Biochemist: The target is a bacterial peptidase A2 domain-containing protein: MKISVPFKKLGPDDIQRPWLPVTIINPHAGKKIKILGLIDTGADECALPSYYASILGHSLKSGFKKVINTGNGRTIAYSHTVKIIVGNFVIQKTLIDFMPKLSVPLLGMKSFLANFVLTIDYRRQILTLRK

The starting nanobody is: QVQLQESGGGLVQAGGSLRLSCAASRSVYSFNLMNWYRQPPGMQRELVATIPKFASPNYADSVKGRFTISRDRARNTVYLQMNSLKPEDTGVYYCNAEWSSWMSPNKKNYWGQGTQVTVSS

Structure prediction before any mutation:
């Protein structure tokens, strides 16, 4: 089983990037949001802008608080348990980070990418996920 | 400088429909968030609908299933389709856009002038 999506350009002056549509679900409240997340092998965890937490029915600051190192220095994150759906694959009860200063959803290693064989084909501009 | 201009408000009977438009001077896909707020008479301004750049739309519980937010790239416009209108939906509706870089402590917010929606019994 596999999922293949082409790279996307999200504006006329942007470059083609490996954006992946996924659904994030709060397993307790049942609330969900469909996102377009950037594949980020440099991120330890998936990270979402913090305003997504309220959409999902999480109280942001009740999550586990931690400090994340970024390219712009250190920042604060709050971890919450979610379910992640991509195509027909389901990742149950994984922790992701909600970050007040982040404006773009990132799909990181531990909570998401490590579940798959990831292929980024820059020549064909295709990303592929396989189990 | 970003400019937002709302249109499409007016008087409508309960059960009716209106479509609000928010024309932007920049691409509506360049903002992290595009929002509709409303201010009912004598009440504080409240968030009605949001469309994040990288996520599906989200709605206040009071309007779910009746209101739909959308973007039109070709017209640089955000819409709010309002169906099954109730007198409680009466108020001034404001378009709002938020911009920031991917990791930024300073966000910029832009507001339209507002458009009046009046729903009569």
């Amino acid at each position: 089983m596999k999922i293949s999506v082409p790279f996307k350009k999200l504006g006329p002056d942007d470059i083609q990037r490996p954006w992946l549509p996924v659904t994030i679900i709060n397993p307790h409240a049942g609330k969900k949001i469909k996102i377009l997340g950037l594949i980020d092998t440099g991120a330890d965890e998936c990270a979402l802008p913090s305003y997504y937490a309220s959409i999902l029915g999480h109280s942001l600051k009740s999550g586990f608080k931690k400090v994340i190192n970024t390219g712009n220095g250190r920042t604060i994150a709050y971890s919450h348990t979610v379910k992640i759906i991509v195509g027909n694959f389901v990742i149950q009860k994984t922790l992701i980070d909600f970050m007040p200063k982040l404006s773009v959803p990132l799909l990181g290693m531990k909570s998401f990418l490590a579940n798959f064989v990831l292929t980024i084909d820059y020549r064909r501009q295709i990303l592929t996920l396989r189990k | 400088q970003v400019q937002l201009q709302e249109s499409g408000g007016g008087l409508v009977q309960a059960g009716g429909s209106l479509r609000l438009s928010c024309a932007a001077s920049r691409s509506v896909y360049s903002f992290n968030l595009m929002n509709w707020y409303r201010q009912p008479p004598g009440m504080q301004r409240e968030l009605v609908a949001t469309i994040p750049k990288f996520a599906s739309p989200n709605y206040a519980d009071s309007v779910k299933g009746r209101f739909t937010i959308s973007r039109d790239r070709a017209r640089n416009t955000v819409y709010l389709q309002m169906n099954s209108l109730k007198p409680e939906d009466t108020g001034v509706y404001y378009c709002n856009a938020e911009w920031s870089s991917w990791m930024s402590p300073n966000k910029k917010n832009y507001w339209g002038q507002g458009t009046q929606v009046t729903v009569s019994s």

How does it sit?

Structural biologist: Every structure and outcome here is computed rather than measured. Numbering is sequential along each chain. CDR2 lies against the target's strand at I33 to L36, CDR3 follows its loop at K101 to V104, and CDR1 touches its helical Y51.

Biochemist: Is S100D, in CDR3, a downgrade from the starting design?

Structural biologist: Yes, a predicted downgrade. The serine hydrogen-bonds to target S103, whereas the mutant has no reliable pose. Aspartate adds charge and cannot donate that bond, either of which may matter.

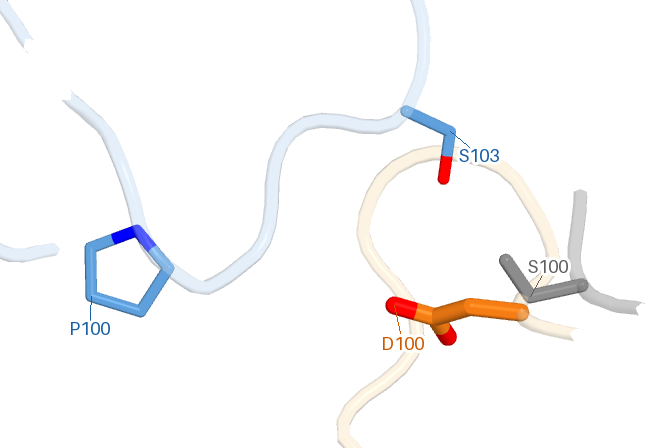
S100D near target P100 and S103, with the old side chain gray, the new one orange and target residues blue. Only one of the repeated predictions is pictured each time, with dashes for its possible hydrogen bonds; the text follows the consensus of the predictions, so the two can differ.

Biochemist: Which binds more strongly, F54S in CDR2 or the incumbent?

Structural biologist: The incumbent, by prediction. Phenylalanine rests on target L10, W19, V104 and P105, and its backbone bonds to L36. The mutant's placement is uncertain; serine probably cannot cover that hydrophobic patch.

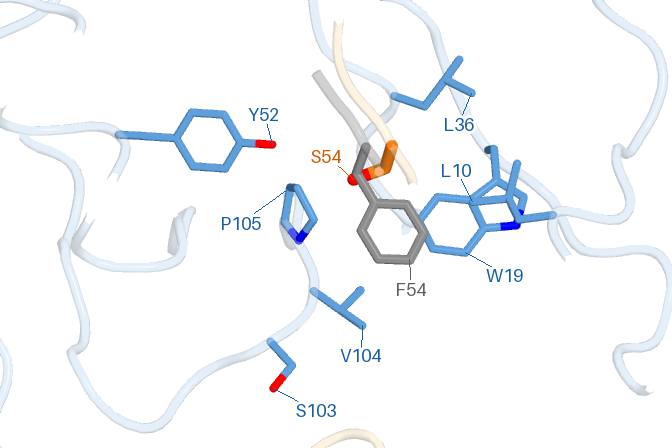
F54S with target L10, W19, L36, V104 and P105.

Biochemist: Does P52M, also in CDR2, retain, exceed or fall short of the incumbent's binding?

Structural biologist: It is expected to retain it. Methionine keeps proline's contacts with target Y51 and Y52 and also reaches I55. The extra reach brings no clear gain, so proline stays.

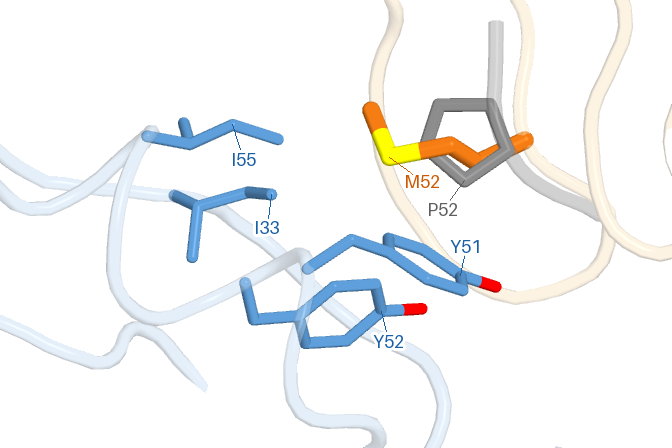
P52M with target Y51, Y52 and I55.

Biochemist: Does L33F, in CDR1, weaken the interaction?

Structural biologist: Yes, the modelled interaction weakens. Leucine lies against target Y51, and the mutant finds no convincing pose. A rigid ring may fit poorly there.

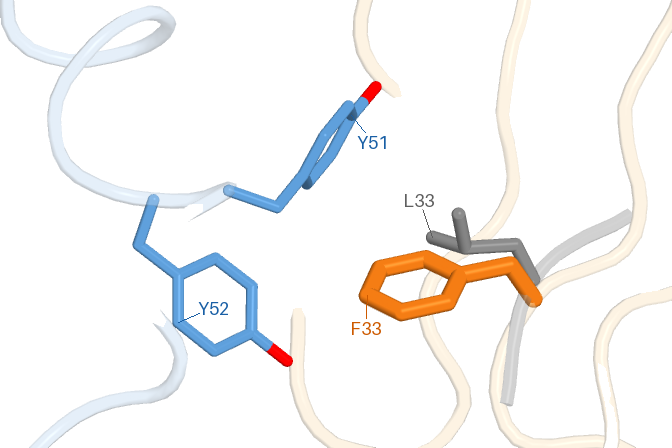
L33F beside target Y51 and Y52.

Biochemist: Would binding suffer with N58L, in CDR2?

Structural biologist: Yes, it is predicted to suffer. Asparagine touches target I55, which might seem to invite leucine, yet the mutant cannot be placed with confidence. That contact alone doesn't explain the loss.

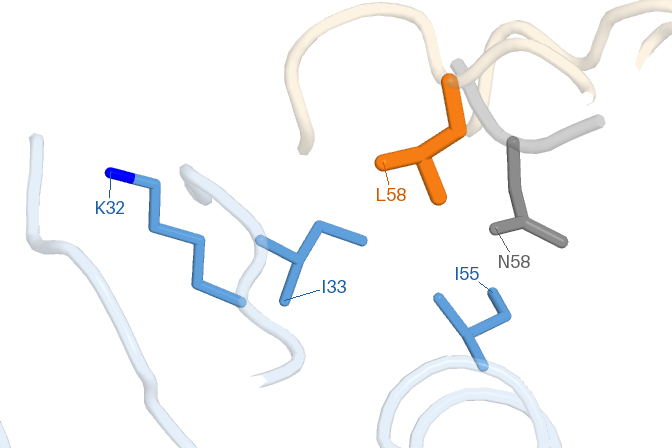
N58L near target K32, I33 and I55.

Biochemist: Does W102Y, in CDR3, make a better or worse binder?

Structural biologist: A worse one, as computed. Tryptophan spans target R17, W19, L38 and V104, with a backbone bond to S103. Tyrosine yields no dependable pose, perhaps because its smaller ring covers too little.

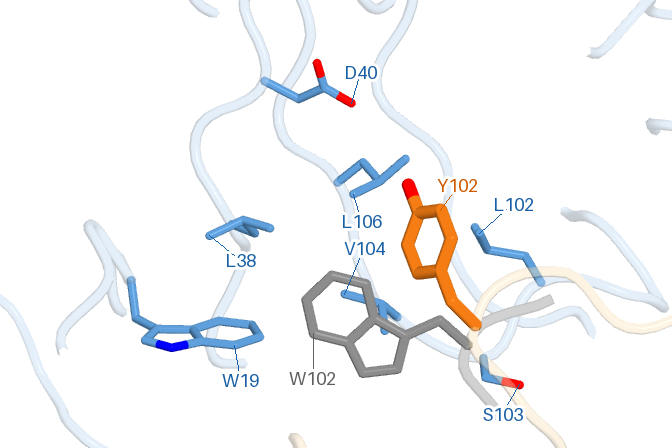
W102Y among target W19, L38, S103 and V104.

Biochemist: Should A55G, in CDR2, count as a downgrade?

Structural biologist: Yes, the prediction is a step down. Alanine nestles among target I33, I35 and Y52, while the mutant's pose is unresolved. Removing the methyl probably leaves a gap and loosens the loop.

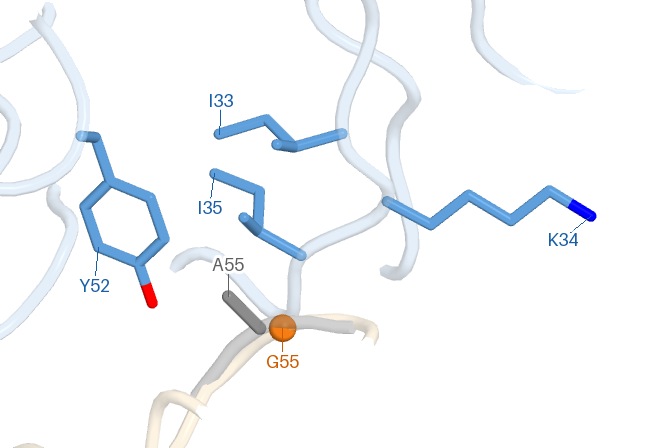
A55G with target I33, I35 and Y52.

Biochemist: How does F54H rank against the incumbent?

Structural biologist: It appears stronger in the predictions and becomes the incumbent. Histidine gives up target L10 but keeps W19, V104, P105 and the backbone bond to L36. Elsewhere, binder S27 meets target P12, binder M103 meets target M99, and the binder's W102 backbone gains a bond to target S103. The smaller ring may let the other loops settle closer.

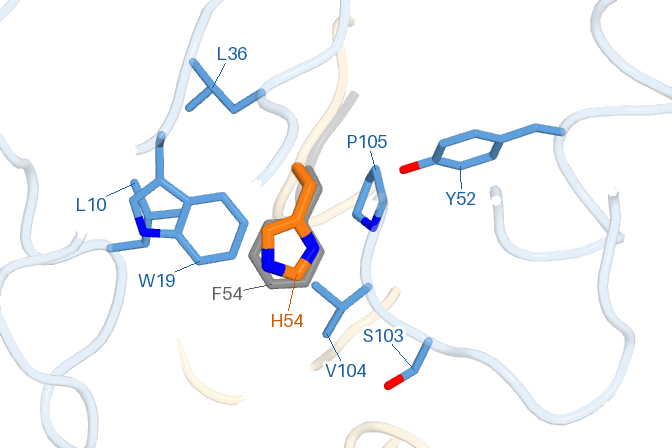
F54H with target L10, W19, L36, V104 and P105.

Biochemist: Does H54M match the new incumbent's binding?

Structural biologist: It falls far short in the modelling. Histidine's seat on target W19, V104 and P105 gives way to an uncertain pose. Methionine is hydrophobic but flexible, suggesting that a flat ring matters more than greasiness.

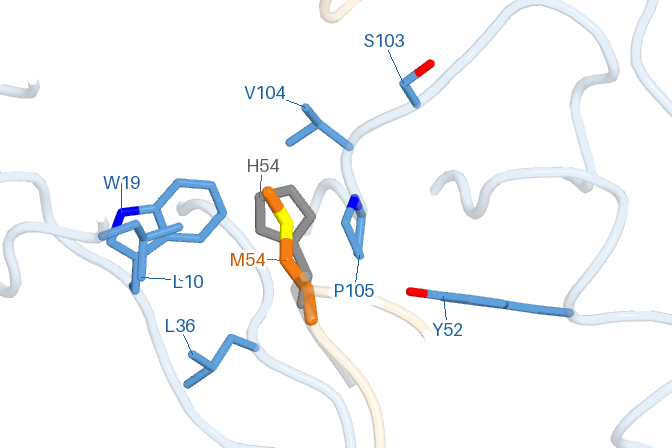
H54M with target W19, L36, V104 and P105.

Biochemist: Does S27G, in CDR1, loosen the interaction?

Structural biologist: Yes, it is expected to. Serine rests on target P12, while glycine makes no lasting contact. Binder K53 also leaves target L10, and the binder's M103 backbone loses a bond to target N72. This peripheral contact may steady the wider interface.

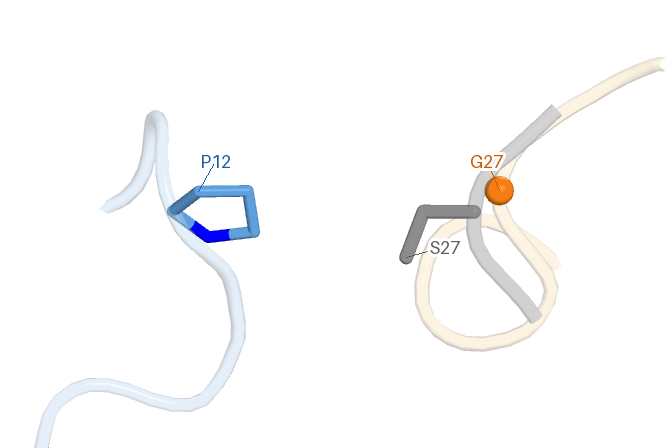
S27G beside target P12.

Biochemist: If K53E were made in CDR2, would binding suffer?

Structural biologist: Yes, predicted binding suffers badly. Lysine lies against target L10; the mutant has no trustworthy pose. Glutamate is shorter and reverses the charge, plausibly a poor match for a target loop carrying D13 and D14.

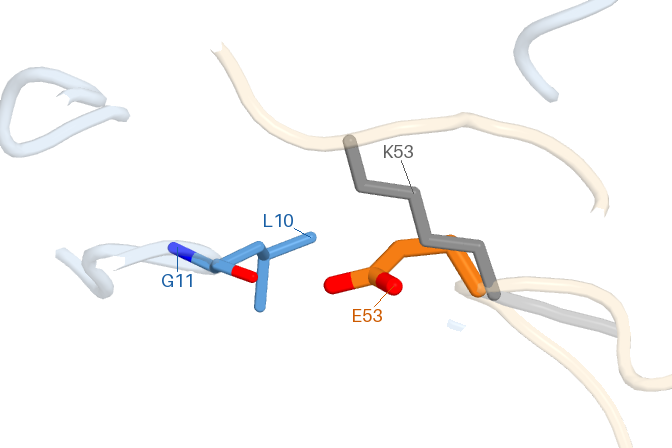
K53E near target L10 and G11.

Biochemist: Is the binder better or worse with N58I?

Structural biologist: Much worse, by prediction. Asparagine's contact with target I55 again gives way to an unreliable pose. Since leucine also loses, the position may prefer a polar side chain despite its hydrophobic neighbor.

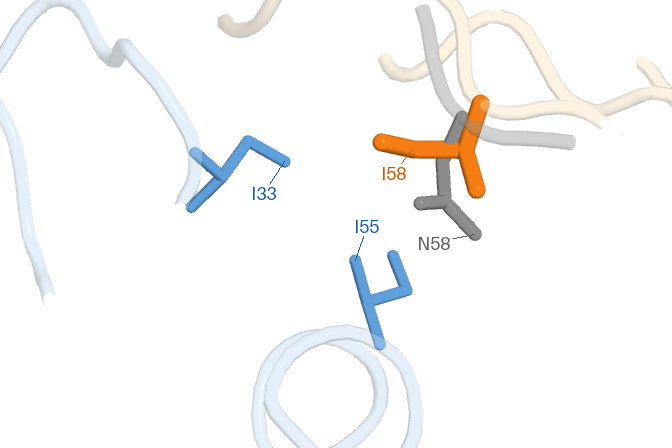
N58I near target I33 and I55.

Biochemist: Is H54A a step down from the incumbent?

Structural biologist: Yes, a computed step down. Alanine keeps the backbone bond to target L36 and touches L36 and P105, but loses W19 and V104. Binder W102 also drops a backbone bond to target S103. A methyl seems too small to replace the ring.

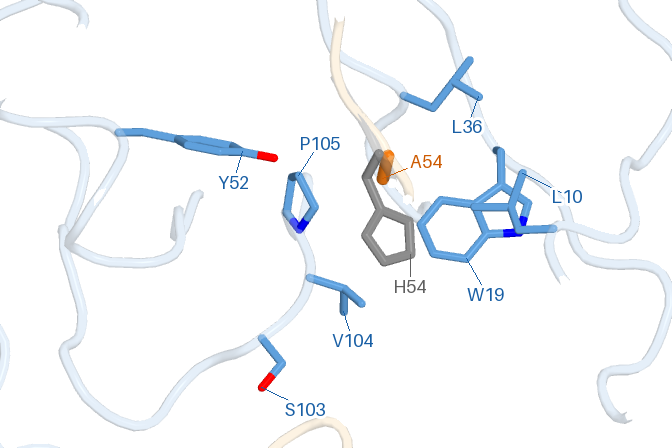
H54A with target W19, L36, V104 and P105.

Biochemist: Between A55V and the incumbent, which binds more strongly?

Structural biologist: The incumbent, by a wide predicted margin. Alanine fits against target I33, I35 and Y52, but valine leaves the pose in doubt. With glycine also losing, the space looks sized for a methyl.

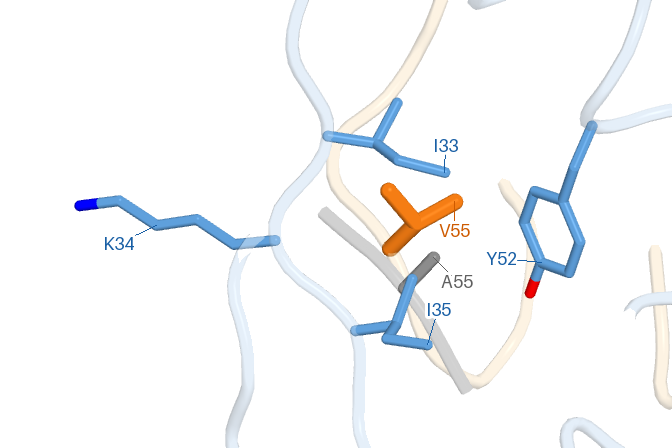
A55V with target I33, I35 and Y52.

Biochemist: Does S30G, in CDR1, keep, exceed or fall below the incumbent's binding?

Structural biologist: It is predicted to fall below it. Serine only grazes target P12 and D13, and glycine just brushes P12. Binder W102 loses a backbone bond to target S103, so the cost may be indirect, through a more flexible CDR1.

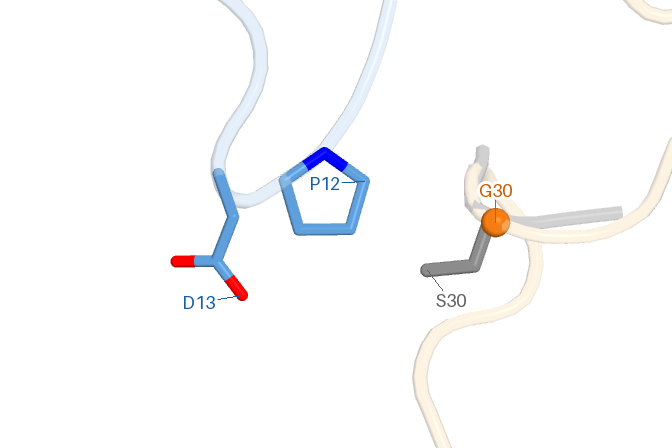
S30G near target P12 and D13.

Biochemist: Does L33Y weaken the interaction?

Structural biologist: Yes, sharply, in the prediction. Tyrosine keeps leucine's contact with target Y51 and bonds to the backbone of target S103, while binder T50 also reaches Y51. But binder S56 loses a bond to the target's K34 backbone, and binder M103 leaves target M99 and K101. As with phenylalanine, the ring may be too bulky, displacing the other loops.

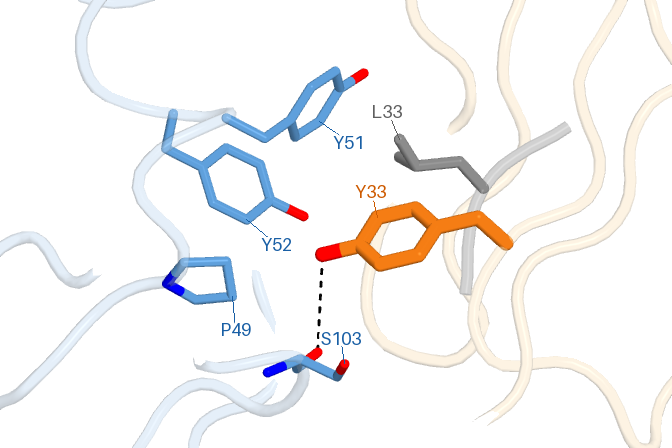
L33Y with target Y51, Y52 and S103.

Biochemist: Would binding suffer with P105D, in CDR3?

Structural biologist: No, it is expected to improve, and this mutation is kept. The incumbent's proline only skims target K101. Aspartate lies against that lysine and forms a salt bridge, the likely source of the gain.

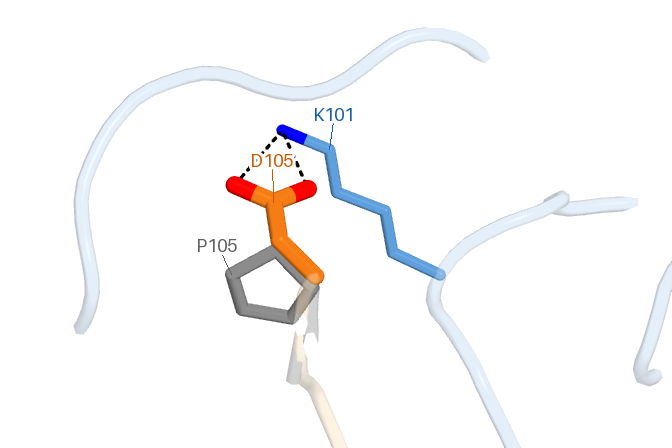
P105D beside target K101.

Biochemist: Which design is best overall?

Structural biologist: F54H+P105D, predicted to bind far better than the start, with moderate confidence in its interface: QVQLQESGGGLVQAGGSLRLSCAASRSVYSFNLMNWYRQPPGMQRELVATIPKHASPNYADSVKGRFTISRDRARNTVYLQMNSLKPEDTGVYYCNAEWSSWMSDNKKNYWGQGTQVTVSS

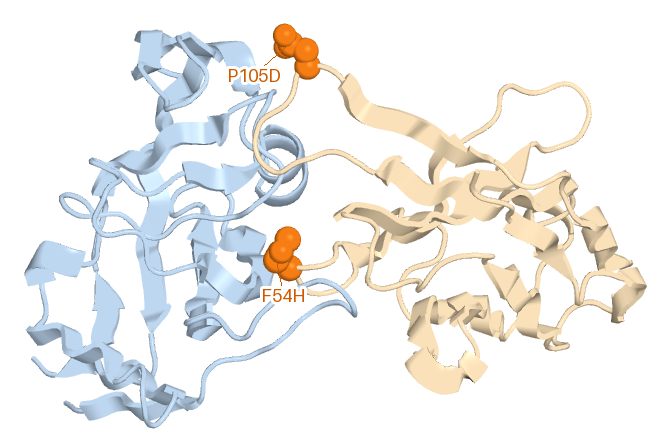
The final complex, with the target pale blue, the binder pale orange and the side chains that differ from the start as orange spheres.

Biochemist: So what does this target want from a binder?

Structural biologist: The predictions favor CDR2 and CDR3 held by backbone hydrogen bonds to target K34, L36, K101 and S103, with closely fitted side chains. On the binder, that means a ring at 54, preferably histidine, against target W19, V104 and P105; alanine at 55; tryptophan at 102; and leucine at 33. Aspartate suits 105, opposite target K101, and lysine suits 53, which bridges to target D14 in the final design. Position 52 accepts proline or methionine.

They favor keeping N58 and the serines at 27, 30 and 100. They disfavor aromatics at 33, leucine or isoleucine at 58, glycine at 27, 30 or 55, valine at 55, and acids at 53 or 100. Here an added contact seems to help only when the rest of the interface stays seated.